The target is a phage regulatory CII family protein from Acidovorax: MDVLDSVRRAVRHYPGGVEAVAARLGKSPSTLEKELRAAPQYKLGAVDAAEIAAMCVELGSDHGVEYPTRVAEAVGGMLVLLPRGNADGDAVTGQALAQLMREFADLVTAATSADADGQISKNEIDDVRAKWAALVADGQGLMRHLDAKHQRTMERWNAPAAGKGGAA

The starting design is a 66-residue minibinder: SLAERVKELSDEIVENPGDDEDEVREFFEFVLNWPEKVREIGFEEAAREAIEFLKEMLEKAKEKNQ

Structure prediction before any mutation:
């Protein structure tokens, strides 16, 4: 259950294999192979591992999520993929927070009900896990929204001339 | 962590702070700590604390919308 094994599987299943991945990363295939094997004095960097996972997920590969899942599990977490849907409307932070509060209330209700008699069925634990996953996914979506607003703010402040191009 | 990222982003916007951003940070800190609270005091007591917390957050949201 080695974290590096998960990255190696992702590369193996990427179209074109090690050579295609190395080209995307700007490294030689020989260097990448040594890094994936943990050859002496070769270490695969965390940035490259994350880029490999993102590349694989972008193509819909089931192996693209293995590495980030293992990293999350190593710290006691879980991986939740964010929906690809476009939510670039002007959702107010308060509205997104209200949804998160409802999802947390649902989680608490489900967990408390599952524990009521000291026995938890498979259906009950699966329901609790699904509610936790939904809550985390929506929270990460809110974080992405806040990041995007921050980046737009930084672009306005750092533009030396908010020039008018006349084109929309 | 998600709560840490929310806090960092809020700190960077502090010259134009919004109470909503602080509420998001507070919410996620509570939620992320909730599984450990369950381990410490059990599901029933942790659920009561969660319900009380959610009531406070909803009351704050109602006051802002009036």

The site is a largely hydrophobic face formed by two helical stretches of the target, roughly Thr93 to Asp115 and Trp132 to Asp147. The binder meets it with its second and third helices. Every residue mentioned with a number above 66 belongs to the target. All structures and effects on binding described here come from computational prediction rather than laboratory measurement.

## Design 1: position 34

With phenylalanine in place of Trp34, the binder is predicted to underperform the starting design. The tryptophan, in the second helix, lies against the target's Phe104, Val108 and Ala111, whereas the variant has no reliable docked position. The smaller ring probably covers too little of that patch.

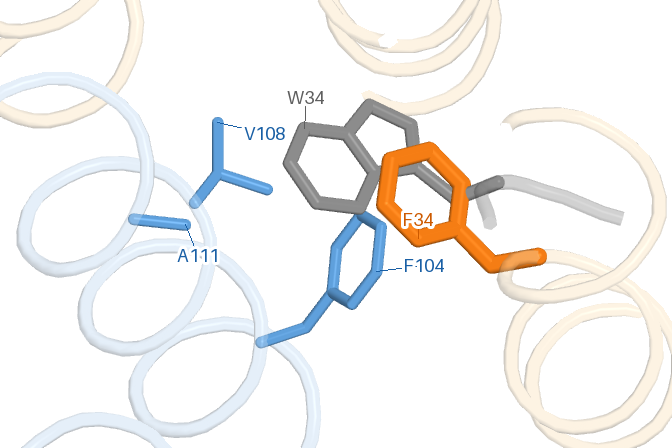
Phenylalanine in place of Trp34 near Phe104, Val108 and Ala111, with the old side chain gray, the new one orange and target residues blue. Here and below, any dashes link polar atoms that lie close in one sampled model; the description keeps to bonds found in a majority of the models.

## Design 2: positions 6 and 58

If the binder takes phenylalanine in place of Val6 and tyrosine in place of Leu58, its engagement will likely be impaired. Val6, in the first helix, has no consistent target contact, and Leu58, in the third, only grazes Met101. The variant cannot be placed with confidence. Either ring might crowd the binder's helices, but their effects cannot be separated.

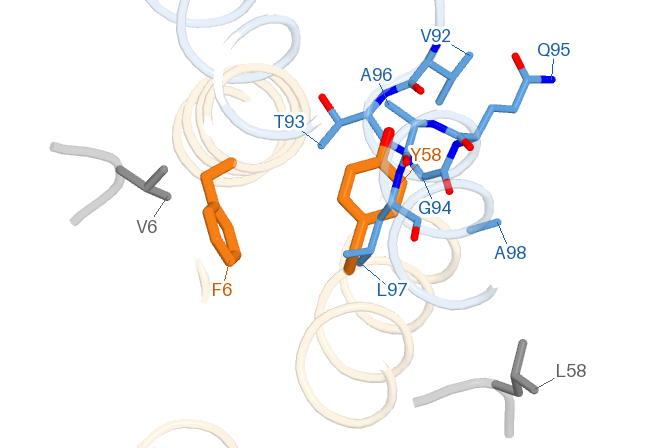
Phenylalanine in place of Val6 and tyrosine in place of Leu58, overlaid on the earlier pose, with target residues Val92 to Ala98.

## Design 3: position 32

Glutamine in place of Leu32 weakens predicted binding. This second-helix leucine makes no lasting contact with the target, yet the variant's docking becomes uncertain. The contacts do not explain why.

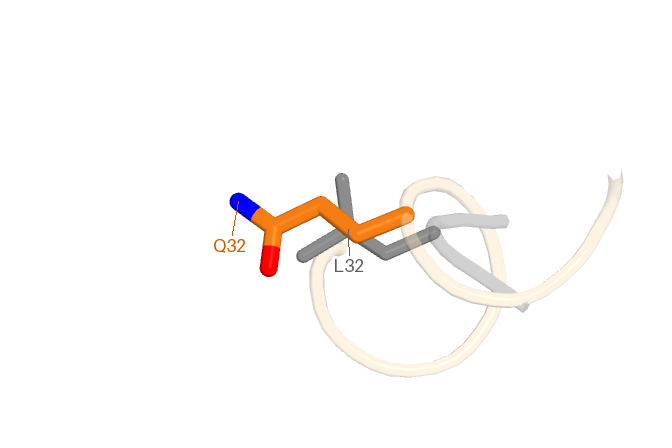
Glutamine in place of Leu32, with no target residue near enough to draw.

## Design 4: positions 8 and 47

The binder with glutamine in place of Glu8 and threonine in place of Ala47 is expected to match the starting design. Position 8 stays clear of the target. In the third helix, Ala47 brushes Val108 and Thr112, while threonine settles against Val108. The binder's Glu21 gains a salt bridge to Lys149, but Val31 loses Trp132 and Leu54 loses Phe104, so the changes may cancel. Neither substitution is kept.

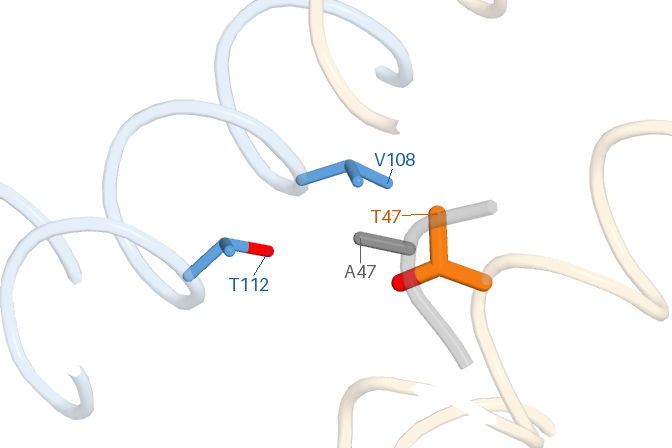
Threonine in place of Ala47, beside the target's Val108 and Thr112.

## Design 5: positions 14 and 28

Isoleucine in place of Val14, together with tryptophan in place of Phe28, is predicted to outperform the starting design. Loop position 14 has no regular target contact either way. In the second helix, Phe28 meets only Gly139, whereas tryptophan also reaches Leu135, Val136 and Met143. Glycine's lack of a side chain plausibly leaves room for a broad ring among these hydrophobic neighbors, although the substitutions are not tested apart. Both carry forward in the best design so far.

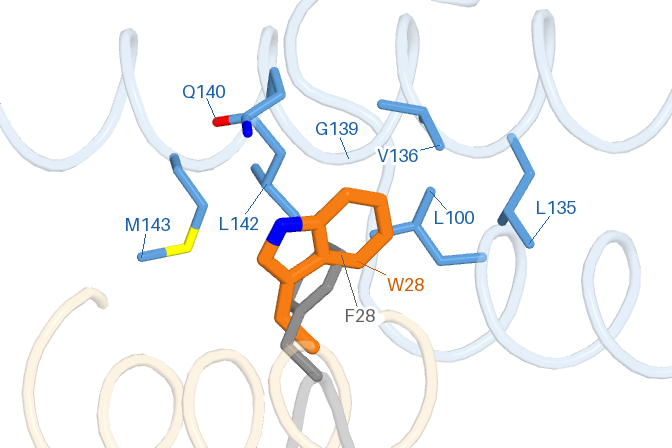
Tryptophan in place of Phe28, among target residues including Leu135, Val136, Gly139 and Met143.

## Design 6: position 11

With glutamate in place of Asp11, engagement will likely be greatly enhanced over the best design so far. Neither residue holds a contact with the target, but elsewhere the binder's Val6 now meets Val108, Ile13 meets Arg102 and Asn16 meets Gly94. Glutamate suits a helix better than aspartate does, so it may steady the first helix and the following loop, an indirect effect the contacts cannot confirm. The substitution is kept.

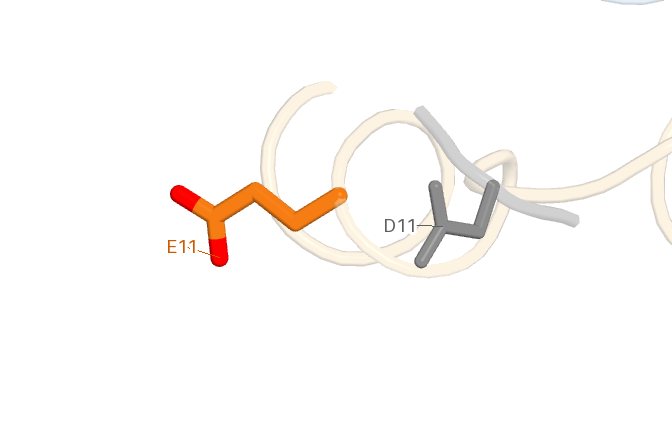
Glutamate in place of Asp11, with the old binder overlaid on the new pose and no target residue within drawing range.

## Design 7: position 43

Methionine in place of Phe43 strengthens predicted binding again. This third-helix position keeps its contacts with Ala111 and Asp115 and adds Thr112. A nonaromatic side chain may fit this partly polar end of the site more easily. Elsewhere, the binder's Asp19 no longer sits near the like-charged Asp90. Methionine joins the best design so far.

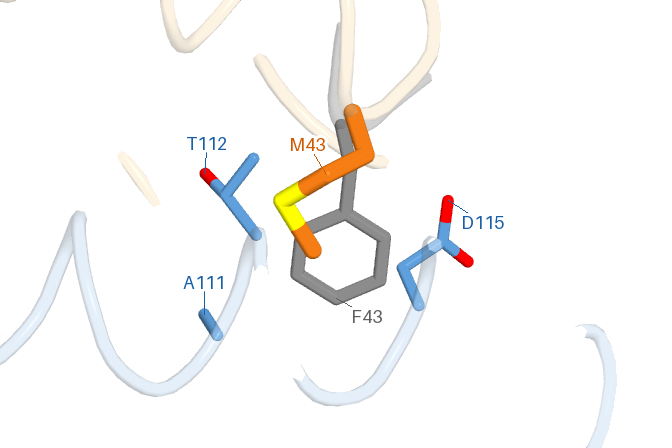
Methionine in place of Phe43, beside the target's Ala111, Thr112 and Asp115.

## Design 8: position 32

The binder with aspartate in place of Leu32 is expected to fall far below the best design so far. The leucine by now brushes Trp132, and aspartate does not. The binder's Glu21 and Arg25 also lose Leu146, and Trp34 loses Ala111. Since glutamine fares poorly here too, leucine may help support the second helix in a way these polar residues cannot.

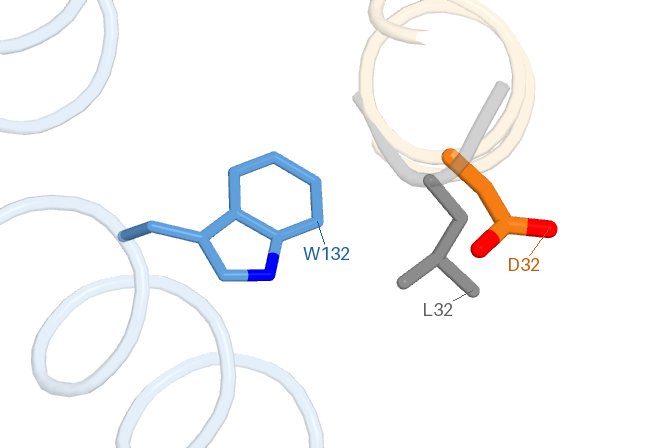
Aspartate in place of Leu32, near the target's Trp132.

## Design 9: positions 25 and 34

Leucine in place of Arg25, with glutamate in place of Trp34, is predicted to underperform the best design so far by a wide margin. Arg25, in the second helix, rests on Leu146 and forms a salt bridge with Asp147, while Trp34 covers Phe104, Leu107, Val108 and Ala111. No dependable complex emerges for the variant. It removes a charge pair and brings an acid to a hydrophobic patch, and either could be costly.

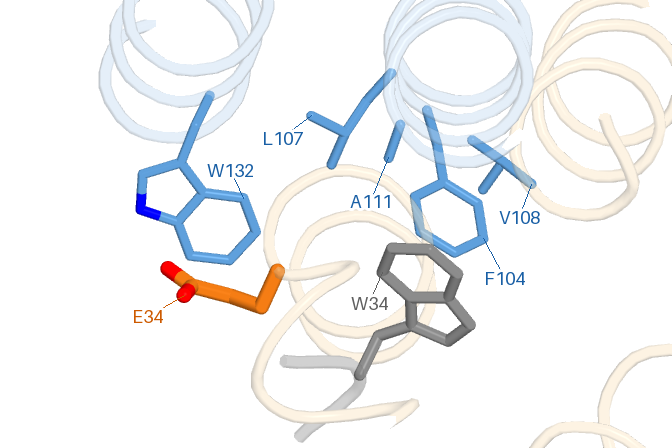
Glutamate in place of Trp34, overlaid on the earlier pose, near the target's Phe104, Leu107, Val108, Ala111 and Trp132.

## Design 10: position 10

If the binder takes isoleucine in place of Ser10, its engagement will likely be preserved. A glancing contact from the first helix to Ala105 becomes a firmer one, and the binder's Lys7 picks up Thr109. The added contact brings no clear benefit, so serine stays.

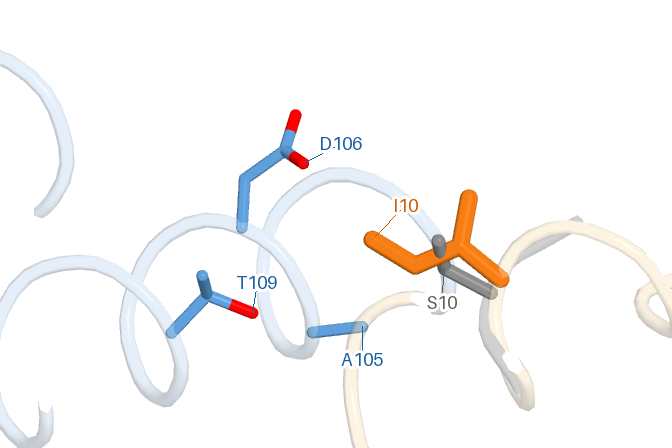
Isoleucine in place of Ser10, near the target's Ala105, Asp106 and Thr109.

## Design 11: position 31

Asparagine in place of Val31 sharply weakens predicted binding. Valine projects from the second helix among Phe104, Trp132 and Leu135, and asparagine loses Trp132. Its amide probably lacks hydrogen-bond partners in these nonpolar surroundings. Farther off, the binder's Ala3 loses Thr112, and Pro17 loses Leu97 and Ala98.

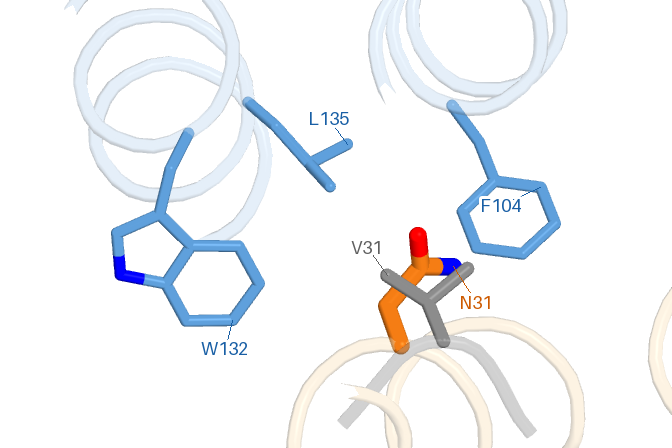
Asparagine in place of Val31, among the target's Phe104, Trp132 and Leu135.

## Design 12: position 50

The binder with isoleucine in place of Ala50 is expected to trail the best design so far considerably. Both residues reach Phe104 and Val108 from the third helix, but other contacts shift. The binder's Ala3 moves from Thr112 to Thr109, Ser10 gains Met101, Val6 loses Val108 and Pro17 loses Leu97. This suggests a space too tight for isoleucine.

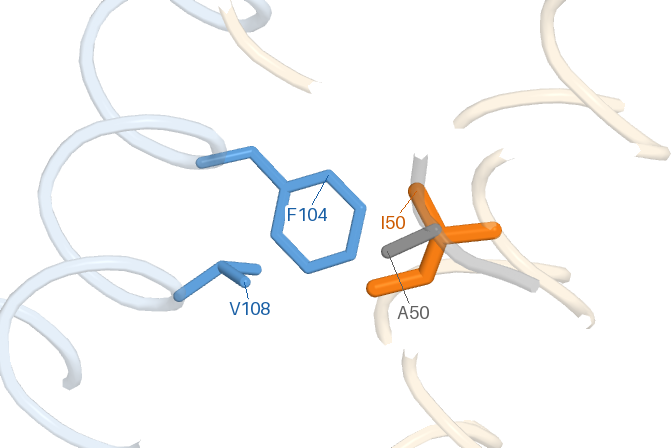
Isoleucine in place of Ala50, against the target's Phe104 and Val108.

## Design 13: position 25

Glycine in place of Arg25 is predicted to perform far worse than the best design so far. Both the Leu146 contact and the Asp147 salt bridge disappear. The binder's Phe27 gains Leu135, but Pro17 leaves Leu97, Ala98 and Met101. Glycine can also loosen a helix, so the lost charge may be only part of the cost.

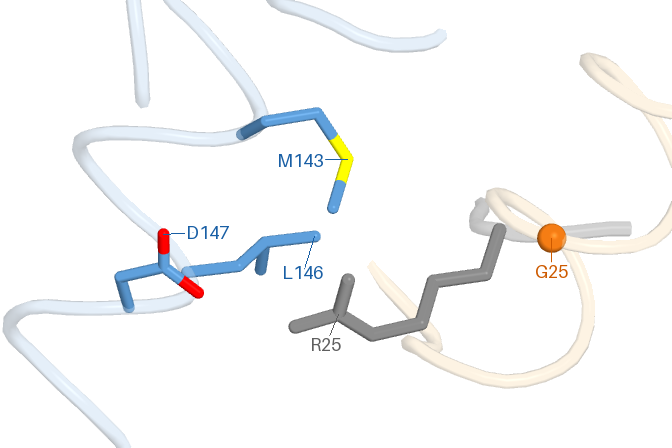
Glycine in place of Arg25, near the target's Met143, Leu146 and Asp147.

## Design 14: position 34

With valine in place of Trp34, engagement will likely be severely impaired. Of the patch that tryptophan covers, valine only skims Phe104. The binder's Ile14 gains Arg102, but Pro17 again loses its contacts. Taken with the phenylalanine result, this suggests the position needs tryptophan's size as well as its hydrophobicity.

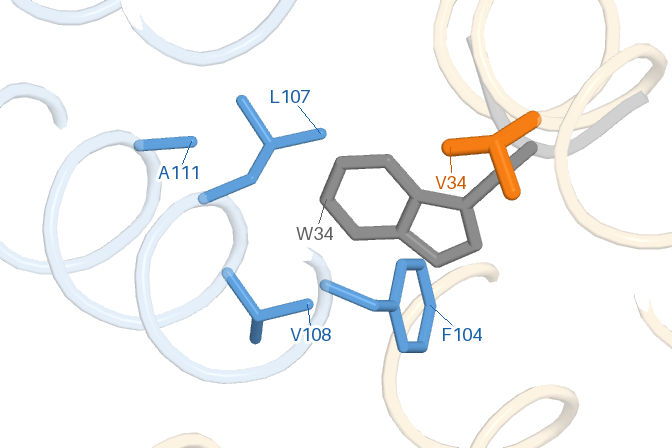
Valine in place of Trp34, facing the target's Phe104, Leu107, Val108 and Ala111.

## Design 15: position 43

Valine in place of Met43 leaves predicted binding about as it is. Valine retains Ala111 and Asp115 but gives up Thr112, so that contact is unlikely to explain methionine's advantage over phenylalanine. Either aliphatic side chain seems to serve, and methionine stays.

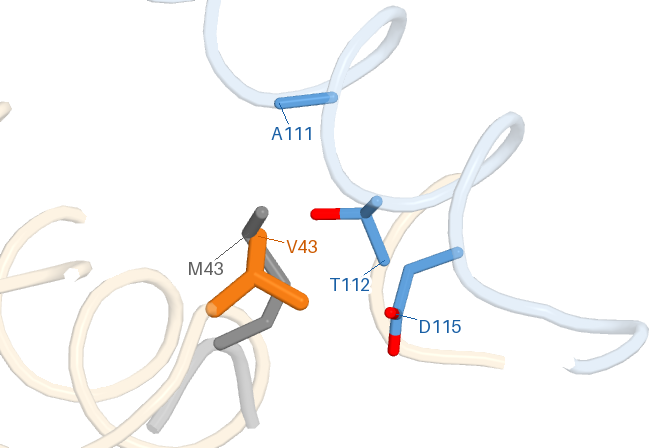
Valine in place of Met43, beside the target's Ala111, Thr112 and Asp115.

## Design 16: position 27

The binder with leucine in place of Phe27 is expected to underperform the best design so far. From the second helix, phenylalanine spans Leu97, Leu100, Met101 and Phe104, and leucine no longer reaches Phe104. The binder's Arg25 gains Met143 and Trp28 gains Gln140, while Pro17 slips off its patch. The aromatic ring probably fills this hydrophobic space better.

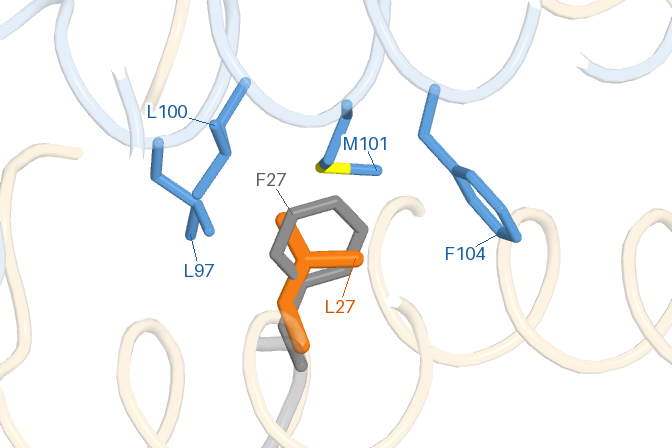
Leucine in place of Phe27, among the target's Leu97, Leu100, Met101 and Phe104.

## Design 17: positions 27 and 47

Methionine in place of Phe27, with isoleucine in place of Ala47, is predicted to fall well short of the best design so far. Methionine keeps only Met101, while isoleucine turns a light touch on Val108 and Thr112 into close contact with Val108. The binder's first helix rearranges its contacts, and Pro17 loses Leu97 and Ala98. The missing ring is a plausible cause, but bulk at position 47 may contribute.

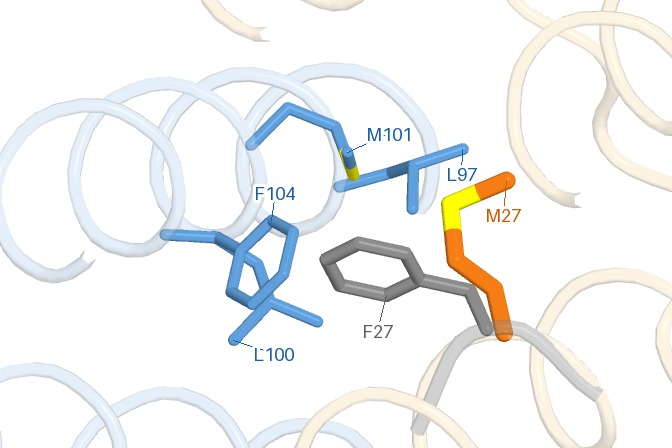
Methionine in place of Phe27, with the target's Leu97, Leu100, Met101 and Phe104.

## Design 18: position 30

If the binder takes tryptophan in place of Phe30, its engagement will likely be little changed. Either ring meets Phe104 from the second helix. The binder's Ala3 gains Thr109 and Leu32 closes on Trp132, while Phe27 loses Phe104. The larger ring appears tolerated without advantage and is not kept.

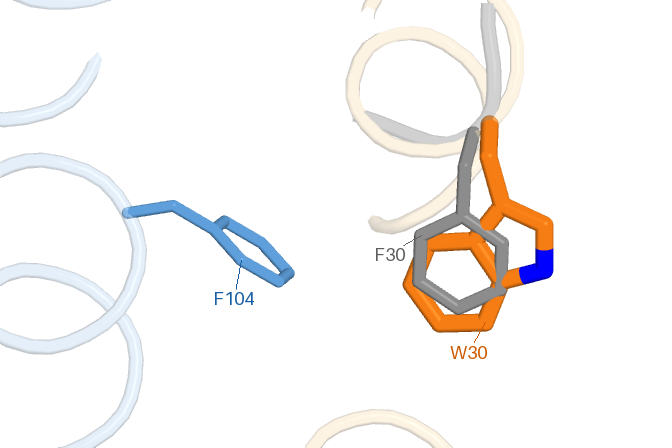
Tryptophan in place of Phe30, beside the target's Phe104.

## The final design

The best overall is design 7: SLAERVKELSEEIIENPGDDEDEVREFWEFVLNWPEKVREIGMEEAAREAIEFLKEMLEKAKEKNQ

It carries glutamate in place of Asp11, isoleucine in place of Val14, tryptophan in place of Phe28 and methionine in place of Phe43. It is predicted to bind far better than the starting design, with a confidently modelled interface.

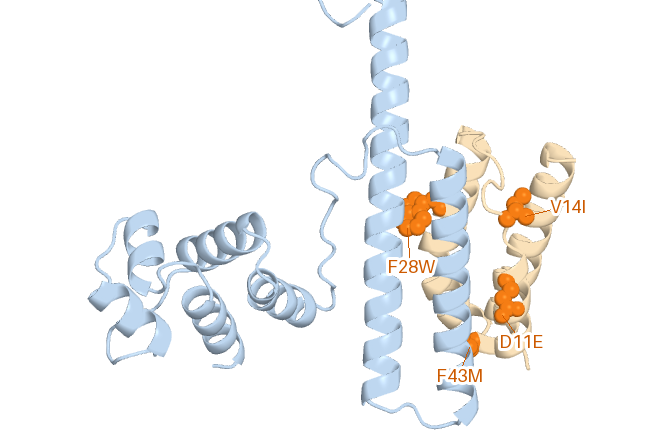
The final complex, with the target pale blue, the binder pale orange and the substituted side chains as orange spheres.

## What this target wants

The predictions favor broad hydrophobic coverage around the target's Phe104, chiefly from the binder's second helix. That means an aromatic ring at position 27, nonpolar valine at 31 and tryptophan at 34, with either phenylalanine or tryptophan at 30. Tryptophan at 28 covers the surface around Gly139, though its benefit is seen only alongside Ile14. Arginine at 25 suits Leu146 and Asp147.

In the third helix, the predictions favor small alanine at 50 and methionine or valine at 43. Glutamate at 11 and leucine at 32 matter despite little or no direct contact. Pro17's hold on Leu97, Ala98 and Met101 erodes in many weaker designs, though that may be a symptom rather than a cause.

The changes to avoid, on these predictions, are smaller side chains at 27 or 34, polar ones at 31 or 32, glycine at 25 and added bulk at 50.